Side-chain chemistry at the interface of a minibinder and an MXAN-0049 domain protein

The site considered here, on the immunity MXAN-0049 protein domain-containing protein, mixes strand backbone, hydrophobic side chains and charged loops. A binder must cover the nonpolar surface while replacing the hydrogen bonds that polar groups lose when water is displaced. The structures and binding outcomes below are all computational estimates, and none has been measured.

Target sequence: MEERRSLVLPHSLTKIIRWQRYGPVDDRPTAITAEWIGEPEWRDLEFTFGYPGAPIVSRRVADLLREDLETAGTFVPVRIDGTDTDDYLLYLVDKVVDCVDTRRSSKPKRNGEIKKTIFLADALPFELPAFRVPESPAVVQWNGWMADRLLGLFGDDLAARLVWSADSALTPHHNPWGF

Starting binder sequence: MSSSSFSFSVYDPDFFDEDGNLNYFIDRLLQAAFAEYSKSGDDEEAKQRIYESFKSALSEYLRRRGASKLARLLAAAQLRALKNFLFDDDEEEE

Structure prediction before any mutation:
Amino acid sequence: MEERRSLVLPHSLTKIIRWQRYGPVDDRPTAITAEWIGEPEWRDLEFTFGYPGAPIVSRRVADLLREDLETAGTFVPVRIDGTDTDDYLLYLVDKVVDCVDTRRSSKPKRNGEIKKTIFLADALPFELPAFRVPESPAVVQWNGWMADRLLGLFGDDLAARLVWSADSALTPHHNPWGF
Amino acid sequence: MSSSSFSFSVYDPDFFDEDGNLNYFIDRLLQAAFAEYSKSGDDEEAKQRIYESFKSALSEYLRRRGASKLARLLAAAQLRALKNFLFDDDEEEE
Repeated sequence: MEERRSLVLPHSLTKIIRWQRYGPVDDRPTAITAEWIGEPEWRDLEFTFGYPGAPIVSRRVADLLREDLETAGTFVPVRIDGTDTDDYLLYLVDKVVDCVDTRRSSKPKRNGEIKKTIFLADALPFELPAFRVPESPAVVQWNGWMADRLLGLFGDDLAARLVWSADSALTPHHNPWGF
Repeated sequence: MSSSSFSFSVYDPDFFDEDGNLNYFIDRLLQAAFAEYSKSGDDEEAKQRIYESFKSALSEYLRRRGASKLARLLAAAQLRALKNFLFDDDEEEE
């Protein structure tokens, strides 16, 4: 497990975050650069979360999941370690859905964090695999059916935490976003 | 399930265990740094304080939680990303 390489965005992160916060949605950042972290002999991850707000995936994975993922976003070319390649693509979620119950959720902090997130069940975008919310626009919310598919495809390479469910028998993770 | 009201965070478990998630923690720190930069602009003293605050918070988090080799590499890369953002390719020395 620890012998896996991932991709990070030391030079392109700012323009991605500016786009996520300020848009417009149809003016996506381009000329994305990334770098591998890990040793060259380690196994390359095919669904990477160096920045969870915009995962970088292999072309194989993009082709496999395209029918679903392109309903909520766009794949953008990535230049890796200064070399052009079409082996990996950045996934940008462009569906922003106003579905947070702001009355019952915690107030967003300046950094966009919503410690307790509650959704309006009748406003959730059931058909989208992923979406973002206005209150925290740099964070990707993964629909349960898509999260299940990702866990099934990638096994120990991915994990998921429940943020919210309308099913009162299910308990959200106490810290779905980390701390 | 009949209810697809779920929302999930999805992440790489190499970046932490059940109790923490370095990806998200770094993201929150970057968002905070970005917000403070938007307020202070080109003030060099403010930019240095933002950088040092981020570095200190990240170092403390890693010490408290421990870190895999990959997690340490991620942290170093994201610290460099913040430096590039604040200082516009500012070189350290020669």

The 94-residue binder presents one strand, a loop and three helices to the target. Each variant is compared with the template, the best design up to that point. Substitutions are always in the binder, and target residues are identified as such.

The first variant combines D12→F, F25→Y, A32→W and K39→W, and predicted binding is essentially unchanged. Loop position 12 trades a salt bridge with target R4 for packing against target R4, L45 and F49. In the first helix, Y25 still meets target F179, W32 only grazes target N111, and W39 rests on target R110. Gains and losses may cancel, and the template stays.

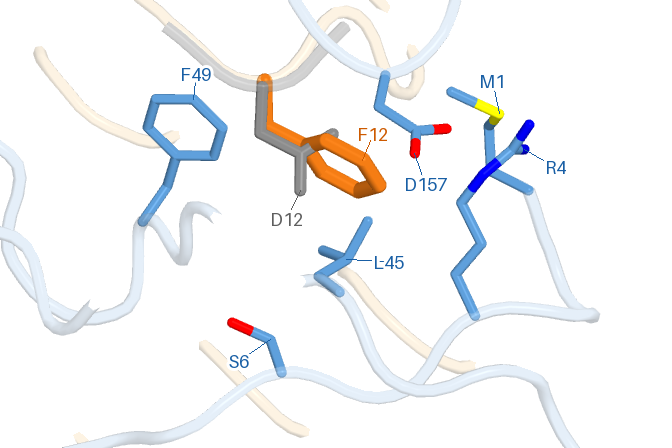
D12→F near target R4, L45 and F49, with the old side chain gray, the new one orange and the target blue. The close-ups each come from a single predicted structure, whose polar contacts are dashed; the discussion ignores those that don't recur across predictions.

P13→W, in the same loop, is disfavored by the calculation. The proline fits against target D157, L158 and A159, whereas the tryptophan only brushes target G178 and F179. The binder shifts and its strand loses a backbone bond to target V163, suggesting that the large ring does not fit the original arrangement.

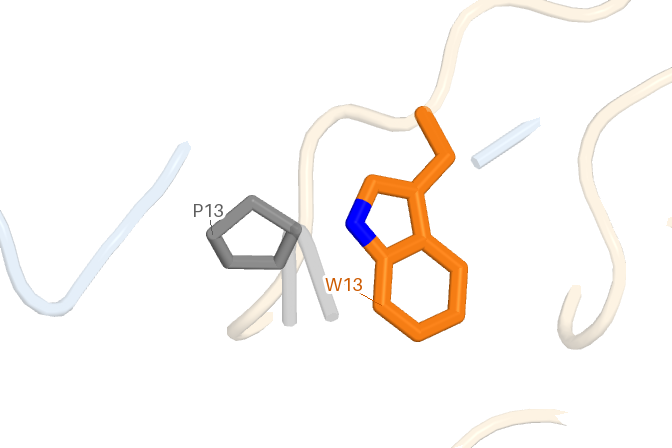
P13→W, with the old binder laid onto the new pose and no target residue close enough to be drawn.

With Y24→I in the first helix, predicted binding is reduced. Isoleucine still touches target W177 and adds target G178, so local contacts do not explain the result, although the binder's strand loses a backbone bond to target W164.

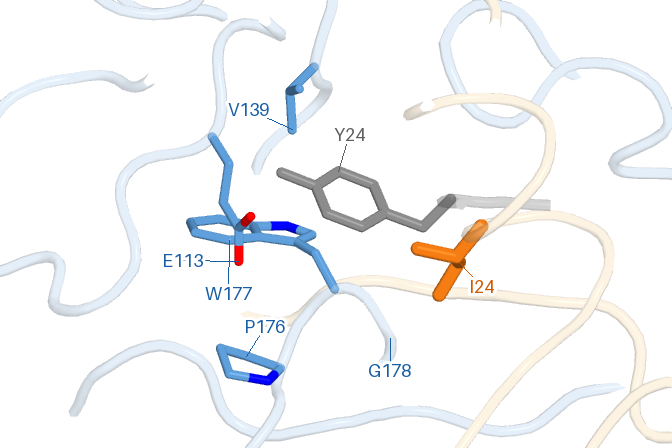
Y24→I beside target V139, W177 and G178.

The pair F25→V and Q31→N is predicted to diminish binding greatly, and no reliable complex emerges. Both helix side chains become shorter, which might put target F179 beyond the reach of position 25 and break the hydrogen bond from position 31 to target R21.

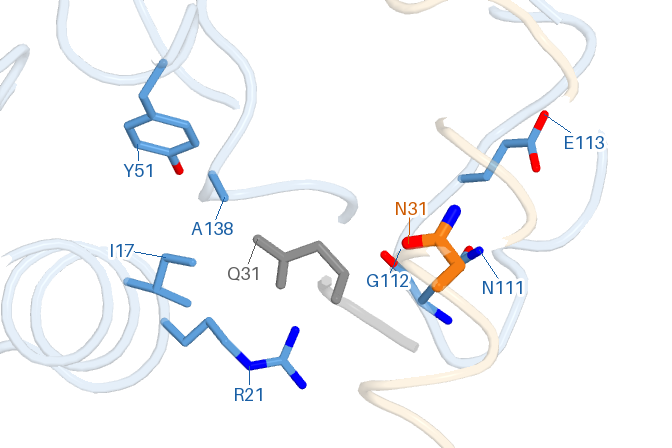
Q31→N near target R21 and Y51, with the variant laid onto the earlier design's pose.

Under V10→N, A32→Y, F34→Y and E36→I, the modelled interface deteriorates, again leaving the binder's placement uncertain. The strand's V10 lies among target F49, W142 and L158, where burying a polar amide could be costly, but the three helix substitutions may also contribute.

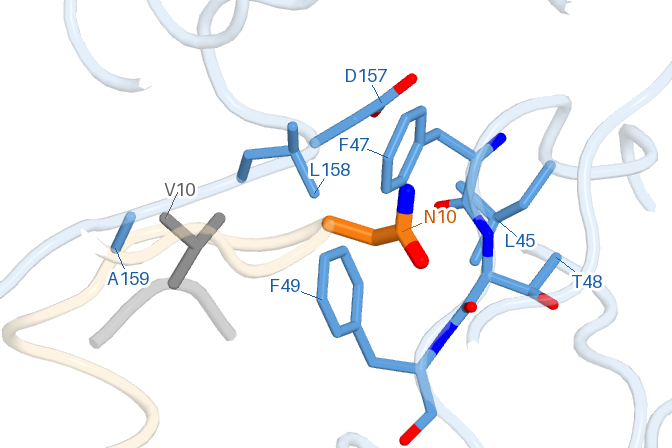
V10→N near target F49 and L158, with the variant laid onto the earlier design's pose.

F6→S and F8→Y, both in the strand, are favored by the calculation. Serine gives up the ring's contacts with target L162 and L170 but forms a backbone bond to target G144, while neighboring binder S5 gains one to target A166. Y8 retains the phenylalanine's contacts, including target G144, A147 and L162. A smaller residue at 6 may let the backbones pair more closely, though neither substitution is tested alone. This variant becomes the template.

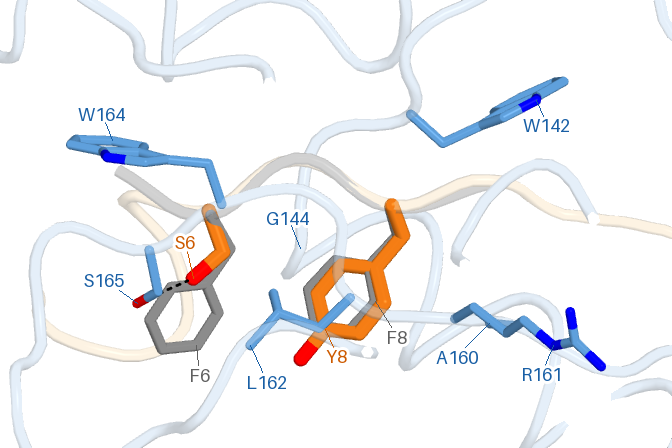
F6→S and F8→Y beside target W142, G144, L162 and S165.

E92→D makes no appreciable difference to predicted binding. This tail residue keeps its charge and goes from having no lasting contact to skimming target H11, so the template stands.

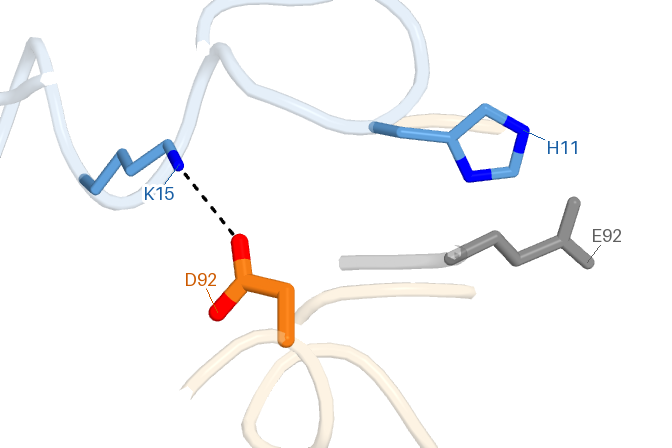
E92→D near target H11 and K15, with the old binder laid onto the new pose.

Together, Y8→M and D14→N reduce predicted binding. Methionine keeps most of the ring's partners but loses target G144, and N14 exchanges a salt bridge with target R4 for hydrogen bonds to the R4 backbone and target S6. Either loss could be responsible.

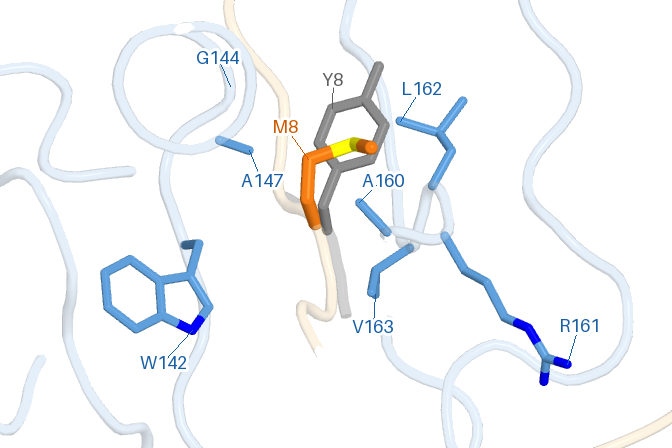
Y8→M among target W142, G144, A147 and L162.

After A32→I, predicted binding stays about the same. Both side chains make only glancing contact with target N111, so the added bulk probably has little to cover. The alanine is kept.

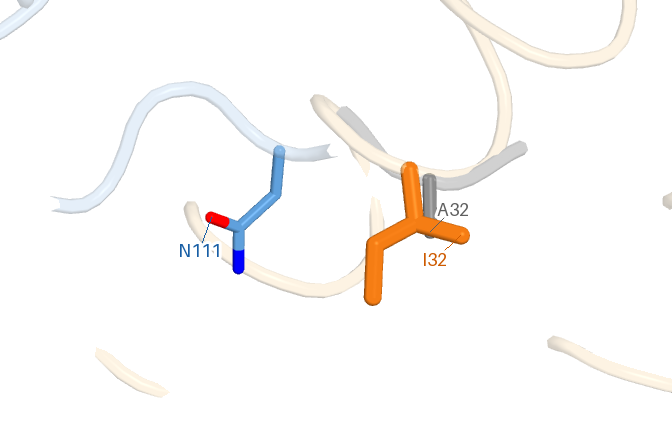
A32→I near target N111.

The set S2→A, P13→G, K69→L and Q78→N is strongly disfavored by the calculation and yields no dependable model of the complex. Glycine removes the ring that meets target D157, L158 and A159 and may loosen the loop. The third helix's contacts, from K69 to target W42 and Q78 to the backbone of target G50, are also at risk, so the cause is unresolved.

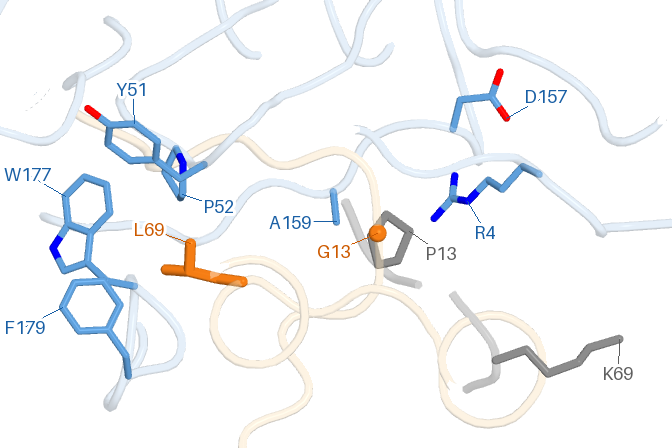
P13→G and K69→L, with target residues including R4, D157 and A159.

With S9→E, Y11→D, N23→P and E91→D, the modelled interface improves. In the strand, E9 and D11 keep their backbone bonds to target R161 and A159, although D11 gives up the tyrosine's packing. The added negative charge may complement R161, but neither forms a salt bridge with it. P23 stays against target P52 and could stabilize the start of the first helix, while D91 has no lasting contact. Their contributions cannot be separated, and all four enter the template.

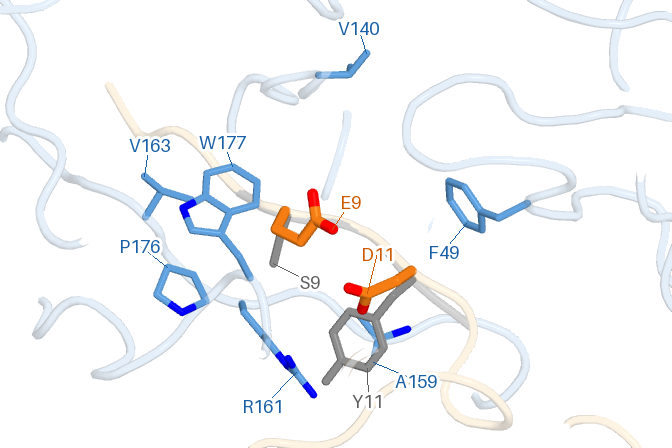
S9→E and Y11→D near target A159, R161, P176 and W177.

Introducing Y8→Q, D19→P, R28→Q and N84→K sharply reduces predicted binding. Glutamine at 8 preserves the backbone bond to target W142 but loses packing with target G144, A160 and R161. The other three positions have little or no contact in this template, making the loss of the aromatic ring a plausible, though unproven, cause.

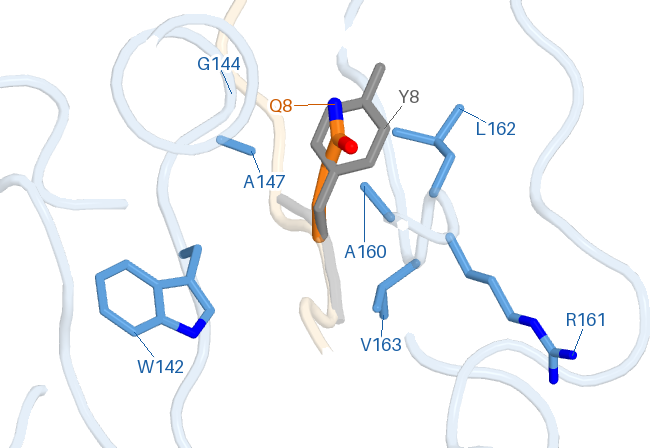
Y8→Q among target W142, A147, A160 and L162.

S7→Y is predicted to boost binding. The strand keeps its backbone bonds to target V163 and W164, and the serine's contacts with target F119 and Q141 give way to a ring surrounded by target L124, F126, F131, Q141, N143 and W164. The tyrosine also hydrogen-bonds to the backbone of target P125 and F126. It appears to fill a largely hydrophobic pocket while satisfying its polar edge, and it is carried forward.

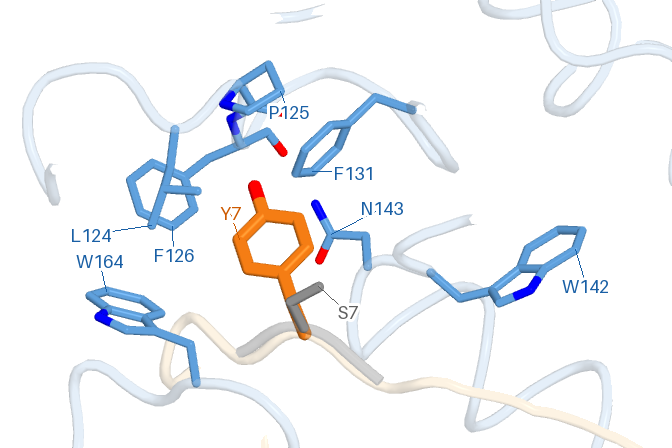
S7→Y among target L124, P125, F126, F131 and W164.

For D12→A, G20→A, Y24→M and Q78→H, predicted binding falls. A12 forfeits the salt bridge to target R4, and M24 loses the tyrosine's hydrogen bond to target S136 and its contact with target W177. A20 preserves a backbone bond to target R161, and H78 gains contacts with target L13 and G50, apparently without compensating.

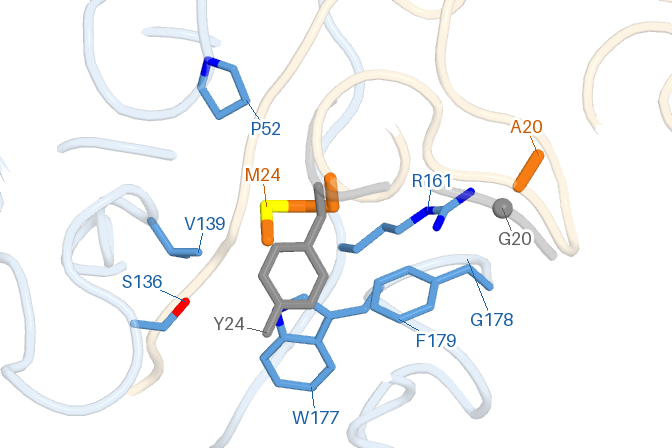
Y24→M and G20→A near target S136, V139, R161 and W177.

Y24→S causes the modelled interface to deteriorate severely. In this template the tyrosine lies against target V139, W177 and F179 and hydrogen-bonds to target S136, whereas serine scarcely reaches target P52 and W177. A hydroxyl seems of little use without the ring that positions it and covers the surrounding surface.

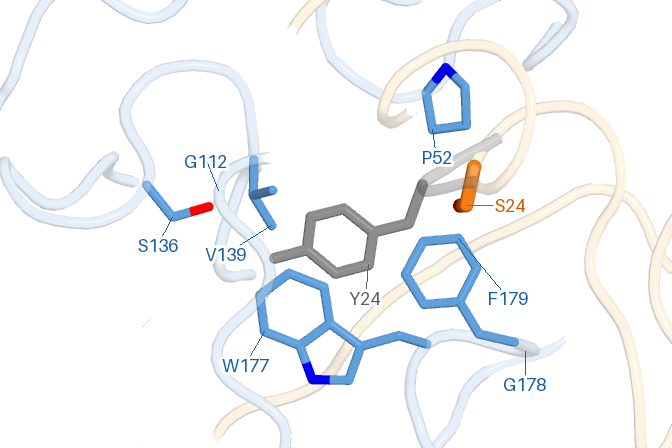
Y24→S near target S136, V139, W177 and F179.

The calculation disfavors D27→M with E93→D. In the first helix, methionine keeps contact with target P52 and A138 and adds target F179, but loses the aspartate's hydrogen bond to target Y51. Since D93 in the tail only brushes target K15, that lost bond is the likelier explanation.

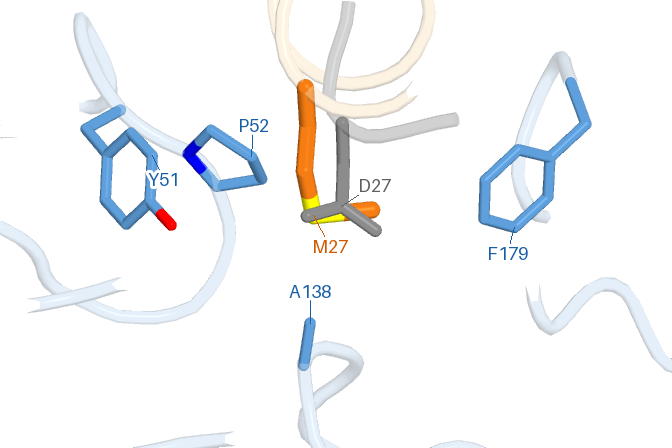
D27→M beside target Y51, P52, A138 and F179.

Combining Y7→F, F16→L, N21→L and L73→E is predicted to diminish binding substantially. F7 occupies the same pocket but lacks the hydroxyl that bonds to target P125 and F126. In the loop, L16 loses target A159 and A160, and L21 loses target F179. E73, in the third helix, gains a hydrogen bond to target G38 but leaves target W42 and places a charge against target I37. The decline cannot be assigned to the missing hydroxyl alone.

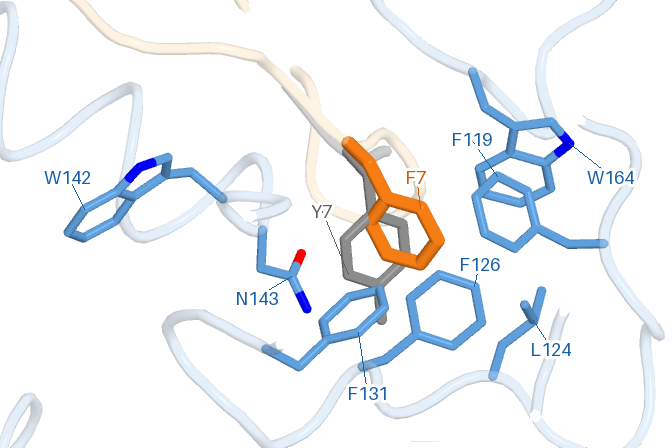
Y7→F among target L124, F126, F131 and W164.

F25→Q lowers predicted binding. The phenylalanine rests against target F179, while glutamine makes no lasting contact, and binder N21 also loses touch with F179. An aromatic partner seems to help here, consistent with tyrosine being tolerated in the first variant.

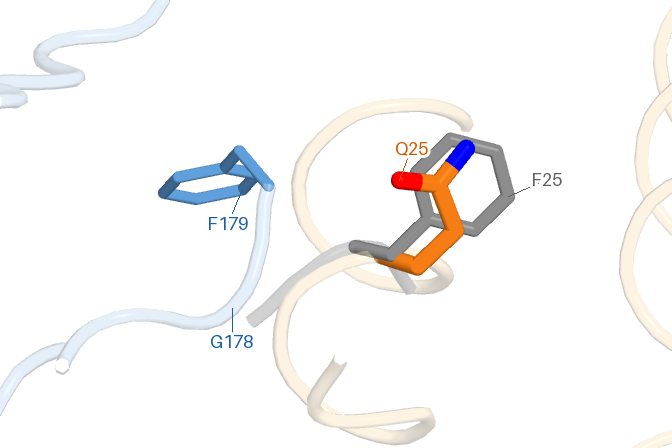
F25→Q near target G178 and F179.

The best design overall is therefore the template established by S7→Y, which also carries F6→S, F8→Y, S9→E, Y11→D, N23→P and E91→D. Its predicted binding is greatly improved over the start, and its interface is modelled with confidence.

Final binder sequence: MSSSSSYYEVDDPDFFDEDGNLPYFIDRLLQAAFAEYSKSGDDEEAKQRIYESFKSALSEYLRRRGASKLARLLAAAQLRALKNFLFDDDDEEE

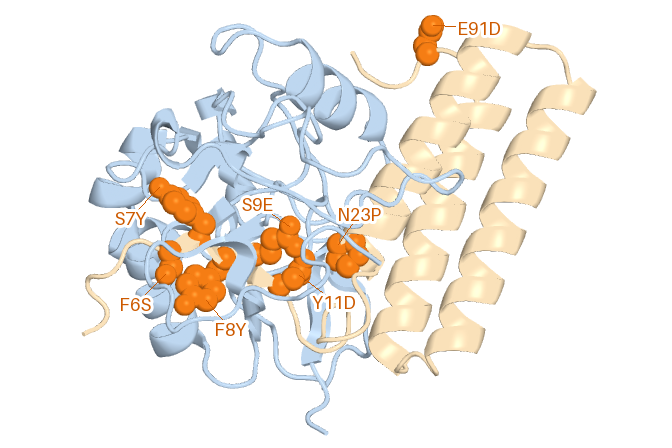
The final complex, with the target pale blue, the binder pale orange and side chains that differ from the start as orange spheres.

The predictions favor a binder whose strand, at positions 5 to 11, pairs with the target backbone on both sides. The clearest side-chain preferences, from single substitutions, are for tyrosine at 7 in the pocket by target F126 and W164, tyrosine at 24 by target W177, an aromatic ring at 25 against target F179, and proline rather than tryptophan at 13. Combined substitutions suggest, less firmly, a small residue at 6, an aromatic at 8, a hydrophobic residue at 10, aspartates at 12 and 14 facing target R4, and a hydrogen-bonding group at 27 for target Y51. Acidic residues are accommodated at 9 and 11, and the third helix contributes leucines against target I37. Enlarging position 32 or shortening the acidic side chain at 92 offers no predicted gain. The changes most consistently disfavored are those that replace the rings at 8, 24 and 25 with nonaromatic side chains.